The target is a CarD-like/TRCF RNAP-interacting domain-containing protein from Coriobacteriia.

Target sequence: MYEVGQYIVHPGQGVCKVEEIVSDPVQVYMLMPVGGRHPMRISFPVASEGRLRPVLSRSEARQLIGEYDEMALEDFSCNSSALEEEHYKNEMRRGTCRDSVRIAKTFRKRIDDVRACNKKPPVVYERILKQARERSLAELAVALDVTPDDVSVMFRREMGEAEEN

Starting nanobody, numbered sequentially along the chain: QVQLQESGGGLVQPGSSLRLSCAASGFTFELYPMAWVRQAPGKGPEWVSSILALSGKKWYATSVKGRFSISRDNPSKTLYLQMNSLRPEDSAVYYCARQYGGKESVEADYRGQGTQVTVSS

Computed backbone of the complex, before any changes:
């Protein structure tokens, strides 16, 4: 059972803080999503807590960022953009922070490859990248007690690349 | 308050070894890349070596590659530089630096007061 003040990952909402546990008559967690423009508290049955997971530990977060340069890309592709996007949305929803980081790495490379061929990347690639990046940076930021921008800098340093503007 | 304290310098003969240490405090050491930068009298600063916080990847200036070894111990918040086969041209003040930029850079947001290394017969 999660504690008040603990951060957890909701499959749909991403990182949330457990603000309250209420019994009336069924026990629910009152969750507040981290980030977002106008976050709203959500109720989540304690009985369904198996669908939640804890945020990464500090050591797990450090390991994930340190392994990023050597992380293998996801190789799933599909002729239908809608099916491809649904695949990656499901992977983010059901998967770990590592899965979201892998998706972000994968779509950064796909976008770069398309641009290297003097073509405009599909909007769906940009959308998947944005979602994966936002989800992974939010969780890692909480795990490390830093900002999402700080996490972004850590990834760039571990790649050994010049910083992007 | 970020503090970096170098030690381990001294006067040695060519061919000798020295091990520099840098004690860090006032920040989350294990999350920052660290570097050694040296400055000889009347010269500009010269980047020597860097080590990443998470992967532990290391880089060395061409002038020291194969002779110097950078390492870190995150639990003790200590950065090290093992310097072997020292040459007179290695004589300088050696600074421990916290980086926020690229791997081969003298740019740092904090550095210590330095430790003198003098290689002379």
């Amino acid at each position: 059972m999660y504690e008040v003040g603990q951060y957890i990952v909701h499959p749909g909402q991403g990182v949330c803080k457990v603000e309250e546990i209420v019994s009336d008559p069924v026990q629910v967690y009152m969750l507040m999503p981290v980030g977002g423009r106008h976050p709203m508290r959500i109720s989540f049955p304690v009985a369904s807590e198996g669908r939640l997971r804890p945020v990464l530990s500090r050591s797990e977060a450090r390991q994930l960022i340190g392994e990023y340069d050597e992380m293998a890309l996801e190789d799933f592709s599909c002729n239908s953009s809608a099916l491809e996007e649904e695949h990656y949305k499901n992977e983010m929803r059901r998967g770990t922070c590592r899965d979201s980081v892998r998706i972000a790495k994968t779509f950064r490379k796909r976008i770069d490859d398309v641009r290297a061929c003097n073509k405009k990347p599909p909007v769906v690639y940009e959308r998947i990248l944005k979602q994966a990046r936002e989800r992974s940076l939010a969780e890692l930021a909480v795990a490390l007690d830093v900002t999402p921008d700080d996490v972004s800098v850590m990834f760039r340093r571990e790649m050994g690349e010049a910083e992007e503007n | 308050q970020v503090q970096l304290q170098e030690s381990g310098g001294g006067l040695v003969q060519p061919g000798s070894s020295l091990r520099l240490s840098c004690a860090a405090s006032g920040f989350t050491f294990e999350l920052y890349p660290m570097a050694w930068v040296r400055q000889a009298p009347g010269k500009g600063p010269e980047w020597v070596s860097s080590i990443l916080a998470l992967s532990g990847k290391k880089w060395y200036a061409t002038s020291v590659k194969g002779r110097f070894s950078i390492s870190r111990d995150n639990p003790s918040k200590t950065l090290y530089l093992q310097m072997n086969s020292l040459r007179p041209e290695d004589s300088a003040v050696y600074y421990c630096a916290r980086q926020y930029g690229g791997k081969e850079s003298v740019e740092a947001d904090y550095r210590g007061q330095g430790t003198q290394v003098t290689v002379s017969s």

Every structure and binding outcome here is computed rather than measured.

## Mutant 1: P33R

The binder's Pro33 sits in the CDR1 loop, with unknown contacts because the starting design has no reliable placement on the target. Checked in silico, P33R looks like a downgrade. The mutant can't be placed either, so no contacts explain why.

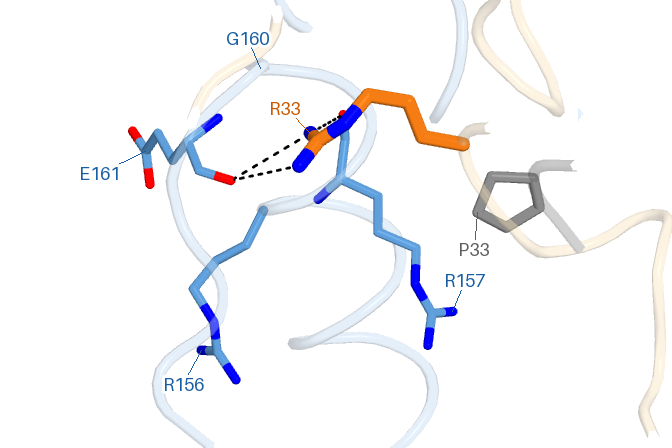
P33R, with the old side chain in gray, the new one in orange, and target residues Arg156, Arg157, Gly160 and Glu161 in blue. These views use one predicted model apiece and draw its polar contacts as dashes; the text goes by what most predictions agree on, which may be fewer bonds.

## Mutant 2: A53Y

This swap puts a large ring in place of CDR2's small Ala53. Predicted binding with A53Y worsens. There is still no dependable complex to interpret, and the starting design stays.

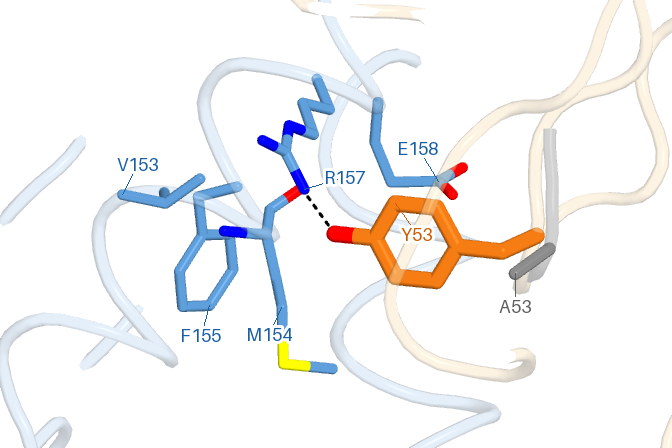
A53Y with target residues Met154, Arg157 and Glu158.

## Mutant 3: Y100R

In CDR3, aromatic Tyr100 becomes a flexible, positive arginine. Y100R is expected to raise affinity and is carried forward. The binder now settles into a defined position, where Arg100 hydrogen-bonds to target Asn165 and pairs backbone to backbone with target Glu163. A long polar side chain may suit this acidic tail better than a ring.

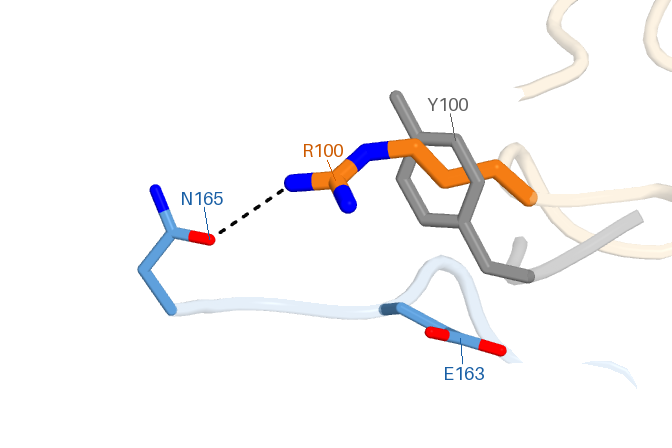
Y100R near target Glu163 and Asn165, with the old binder laid onto the new pose.

## Mutant 4: G102R

CDR3's Gly102 grazes target Gly160, Glu161 and Ala162. The G102R variant is predicted to perform on par with the best design so far, and isn't kept. Arg102 only brushes Gly160, while binder Arg100 loses its backbone bond to target Glu163 and binder Lys57 stops resting against target Glu70. The added charge apparently finds no partner.

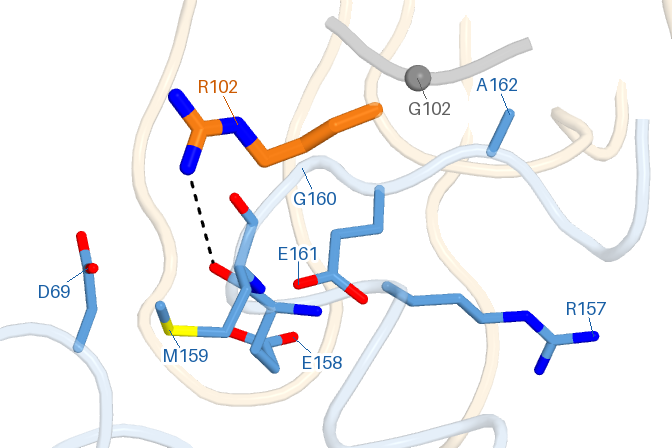
G102R with target residues including Gly160, Glu161 and Ala162.

## Mutant 5: L54F

CDR2's Leu54 lies against the target's helical residues Arg62, Ile65 and Glu158, with a backbone hydrogen bond to Glu158. In silico, L54F looks like a major upgrade, and it stays.

Phe54 keeps those contacts and also reaches target Met154. The backbones of binder Glu30 and Ala53 gain hydrogen bonds to Arg62, though binder Lys57 loses its packing against target Glu70. The larger ring probably fills this partly greasy patch more completely.

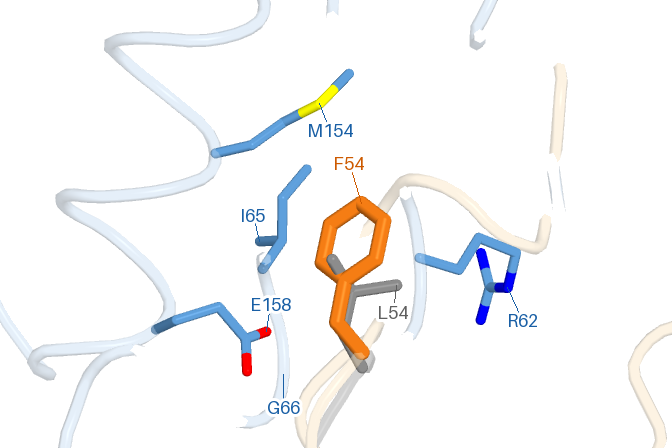
L54F among target Arg62, Ile65, Gly66, Met154 and Glu158.

## Mutant 6: F54E

Here an acid replaces the binder's Phe54, next to target Ile65 and Met154. Modelled binding with F54E worsens sharply, and the binder no longer docks convincingly. Putting a charge against these hydrophobic side chains is likely costly.

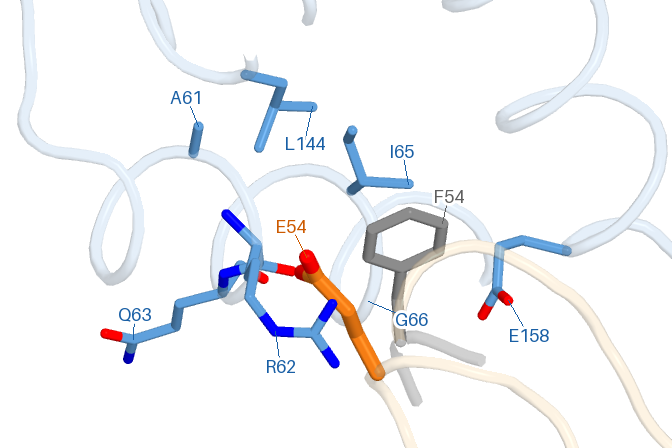
F54E laid onto the earlier design's pose, near target Arg62, Ile65 and Glu158.

## Mutant 7: L52I

CDR2's Leu52 leans on target Glu158, and isoleucine just moves its branch point closer to the backbone. L52I is expected to lower affinity substantially. Ile52 still leans on Glu158, so the contacts don't explain the drop.

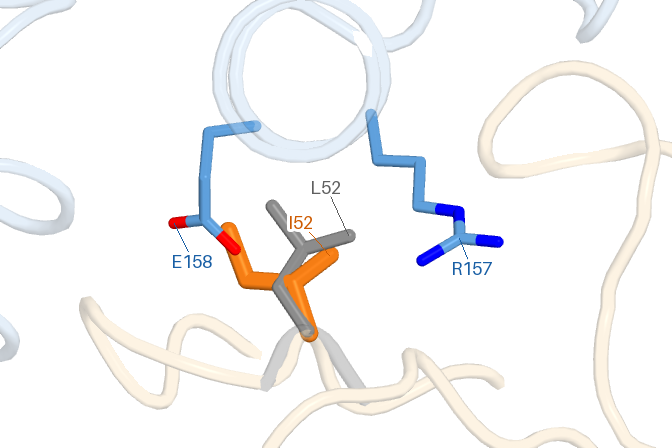
L52I beside target Arg157 and Glu158.

## Mutant 8: R100Q

In the current design, binder Arg100 forms a salt bridge with target Glu163. The neutral R100Q variant performs about as well in the predictions, and arginine stays. Gln100 trades the bridge for a hydrogen bond to target Arg157, which may compensate.

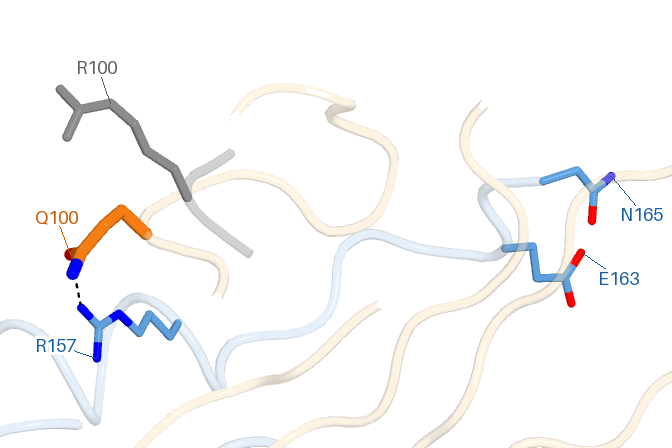
R100Q with target Arg157, Glu163 and Asn165.

## Mutant 9: R100K

Lysine keeps the charge that binder Arg100 offers target Glu163, on a shorter side chain. Checked computationally, R100K looks like a wash and isn't adopted. Lys100 hardly reaches Glu163, while binder Glu30 gains contact with target Arg62. Together with the glutamine result, this suggests the salt bridge is dispensable.

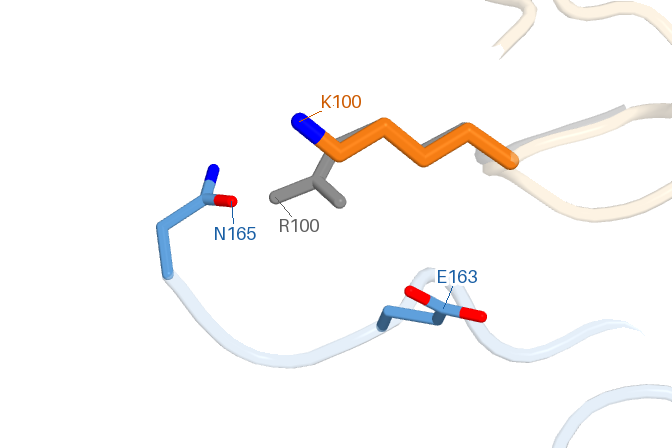
R100K near target Glu163 and Asn165.

## Mutant 10: K103V

CDR3's Lys103 makes only glancing contact with target Gly160. Predicted binding with K103V improves, giving a new best design so far. Val103 nestles against Gly160, and their backbones share a hydrogen bond. Valine favors an extended backbone, which may help align the two loops.

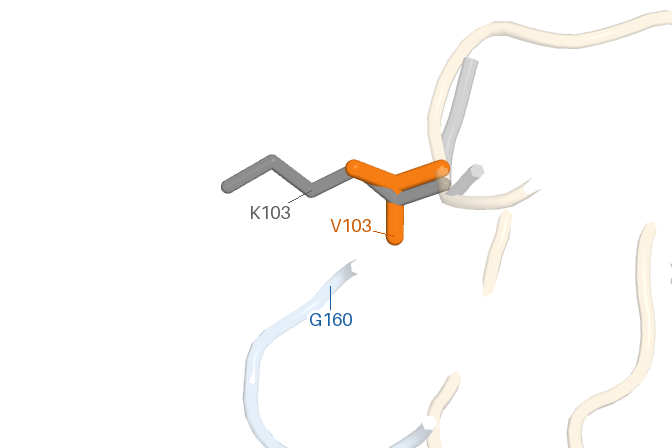
K103V beside target Gly160.

## Mutant 11: S55Y

CDR2's Ser55 sits against target Gly66 and hydrogen-bonds to target Glu158 through both backbone and side chain. S55Y is expected to cut affinity severely. The mutant has no trustworthy placement, plausibly because tyrosine is too bulky for the spot and can't put its hydroxyl where serine does.

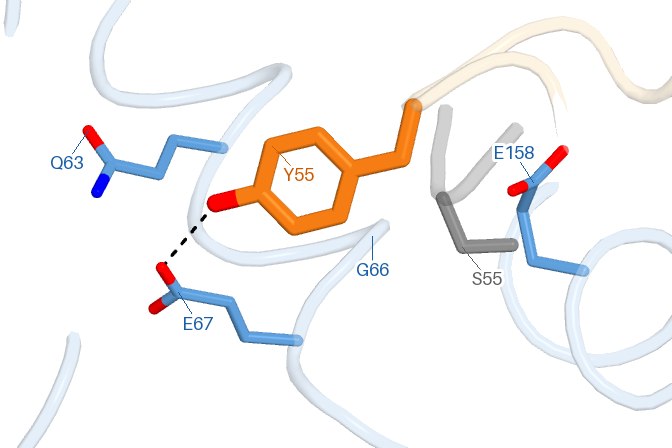
S55Y with target Gln63, Gly66, Glu67 and Glu158.

## Mutant 12: K57Y

CDR2's Lys57 forms salt bridges with target Asp69 and Glu70. The K57Y variant is predicted to perform far worse than the best design so far. No reliable complex emerges, perhaps because a neutral ring can't replace lysine's attraction to this acidic loop.

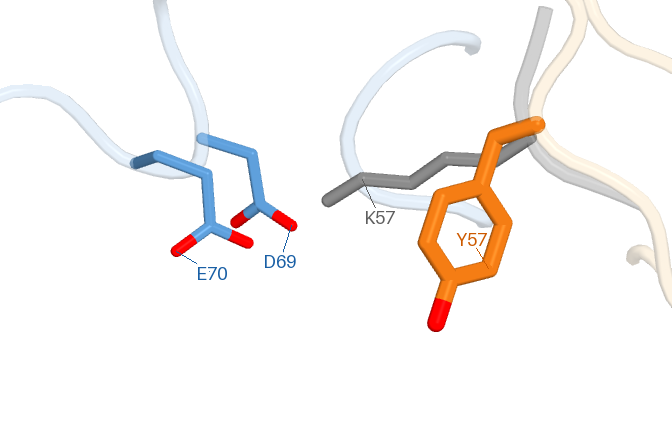
K57Y laid onto the earlier design's pose, near target Asp69 and Glu70.

## Mutant 13: L52H

This swap gives the binder a polar ring where Leu52 meets target Glu158. In silico, L52H looks like a large downgrade.

His52 still touches Glu158 and adds a hydrogen bond to its backbone, and binder Asp109 gains a salt bridge with target Arg157. But in CDR3, Arg100 loses its backbone bond to target Glu163, and Val103 lets go of target Gly160. Those losses may outweigh the gains. Since isoleucine also fares badly, leucine's exact shape seems to matter.

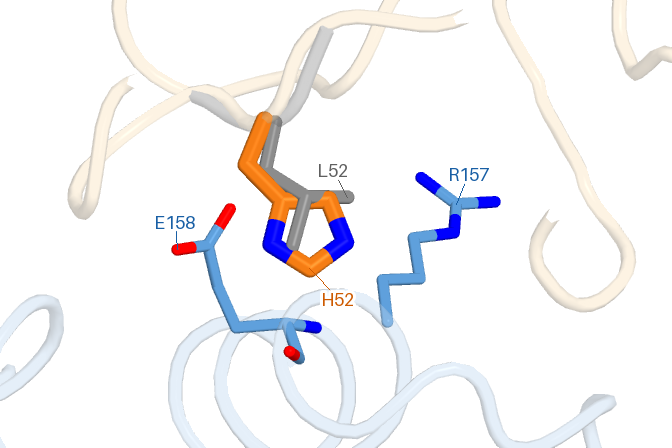
L52H beside target Arg157 and Glu158.

## Mutant 14: Q99L

CDR3's Gln99 has no consistent contact with the target. Computed binding with Q99L worsens. Leu99 makes no lasting contact either, yet binder Arg100 loses its backbone bond to target Glu163, and binder Val103 its hold on target Gly160. Glutamine may help by supporting the loop's shape.

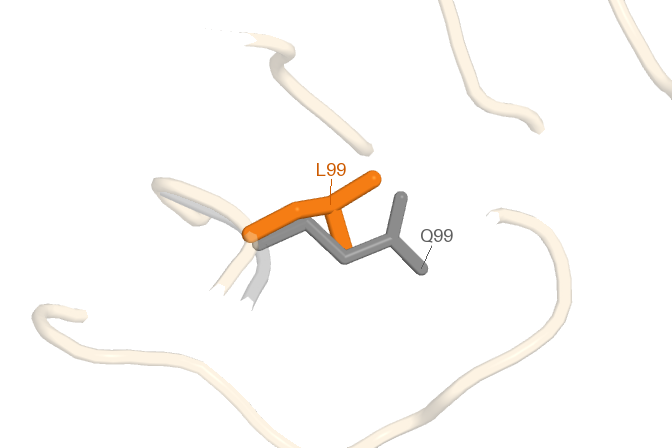
Q99L, with no target residue close enough to draw.

## Mutant 15: F54K

A positive charge now replaces the binder's Phe54 ring, which touches target Arg62, Ile65, Met154 and Glu158. F54K is expected to lower affinity greatly, and the binder's position becomes uncertain. With both charges faring badly, hydrophobic packing is probably what this spot rewards.

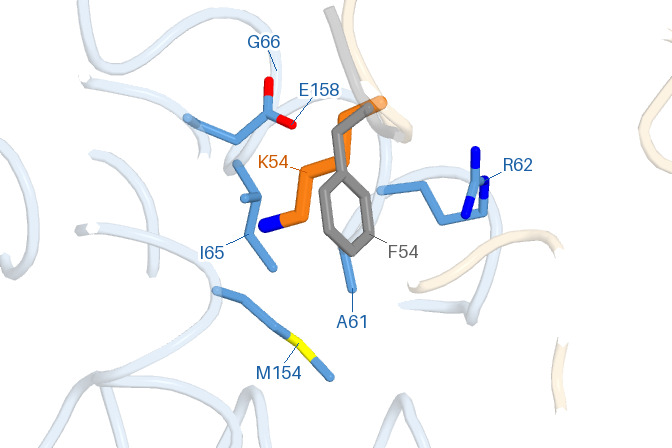
F54K laid onto the earlier design's pose, near target Arg62, Ile65, Met154 and Glu158.

## Mutant 16: E30D

CDR1's Glu30 forms a salt bridge with target Arg58, and meets target Arg62 through packing and a backbone hydrogen bond. The E30D variant is predicted to outperform the best design so far, and is kept. Asp30 retains these contacts and adds a salt bridge to Arg62. The shorter side chain seems to hold its charge within reach of both arginines.

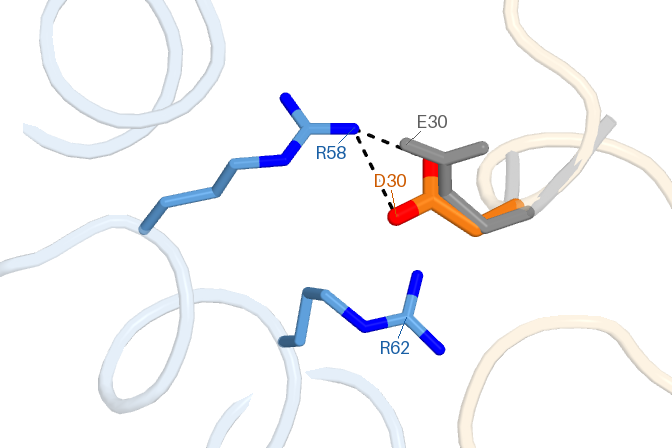
E30D with target Arg58 and Arg62.

## What this target wants

The overall best design is E30D+L54F+Y100R+K103V, which has a confidently modelled interface and far better predicted binding than the start.

Its sequence: QVQLQESGGGLVQPGSSLRLSCAASGFTFDLYPMAWVRQAPGKGPEWVSSILAFSGKKWYATSVKGRFSISRDNPSKTLYLQMNSLRPEDSAVYYCARQRGGVESVEADYRGQGTQVTVSS

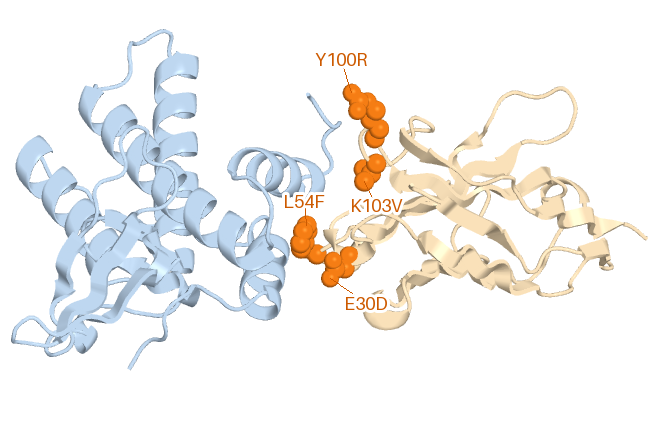
The whole final complex, with the target in pale blue, the binder in pale orange and side chains that differ from the start as orange spheres.

Along the target's helices, the predictions favor a closely fitted CDR2: phenylalanine at binder position 54, leucine at 52, and small Ala53 and Ser55 hydrogen-bonding to target Glu158. Complementary charges flank this core, with a short acid at binder position 30 for target Arg58 and Arg62, and lysine at 57 for target Asp69.

Along the target's tail, they favor backbone pairing with CDR3. Valine suits binder position 103, while 100 accepts arginine, lysine or glutamine, all long and polar.

The modelled results argue against charge at binder position 54, isoleucine or histidine at 52, and tyrosine at 55 or 57. They also discourage leucine at 99, a position that appears to matter without steadily touching the target.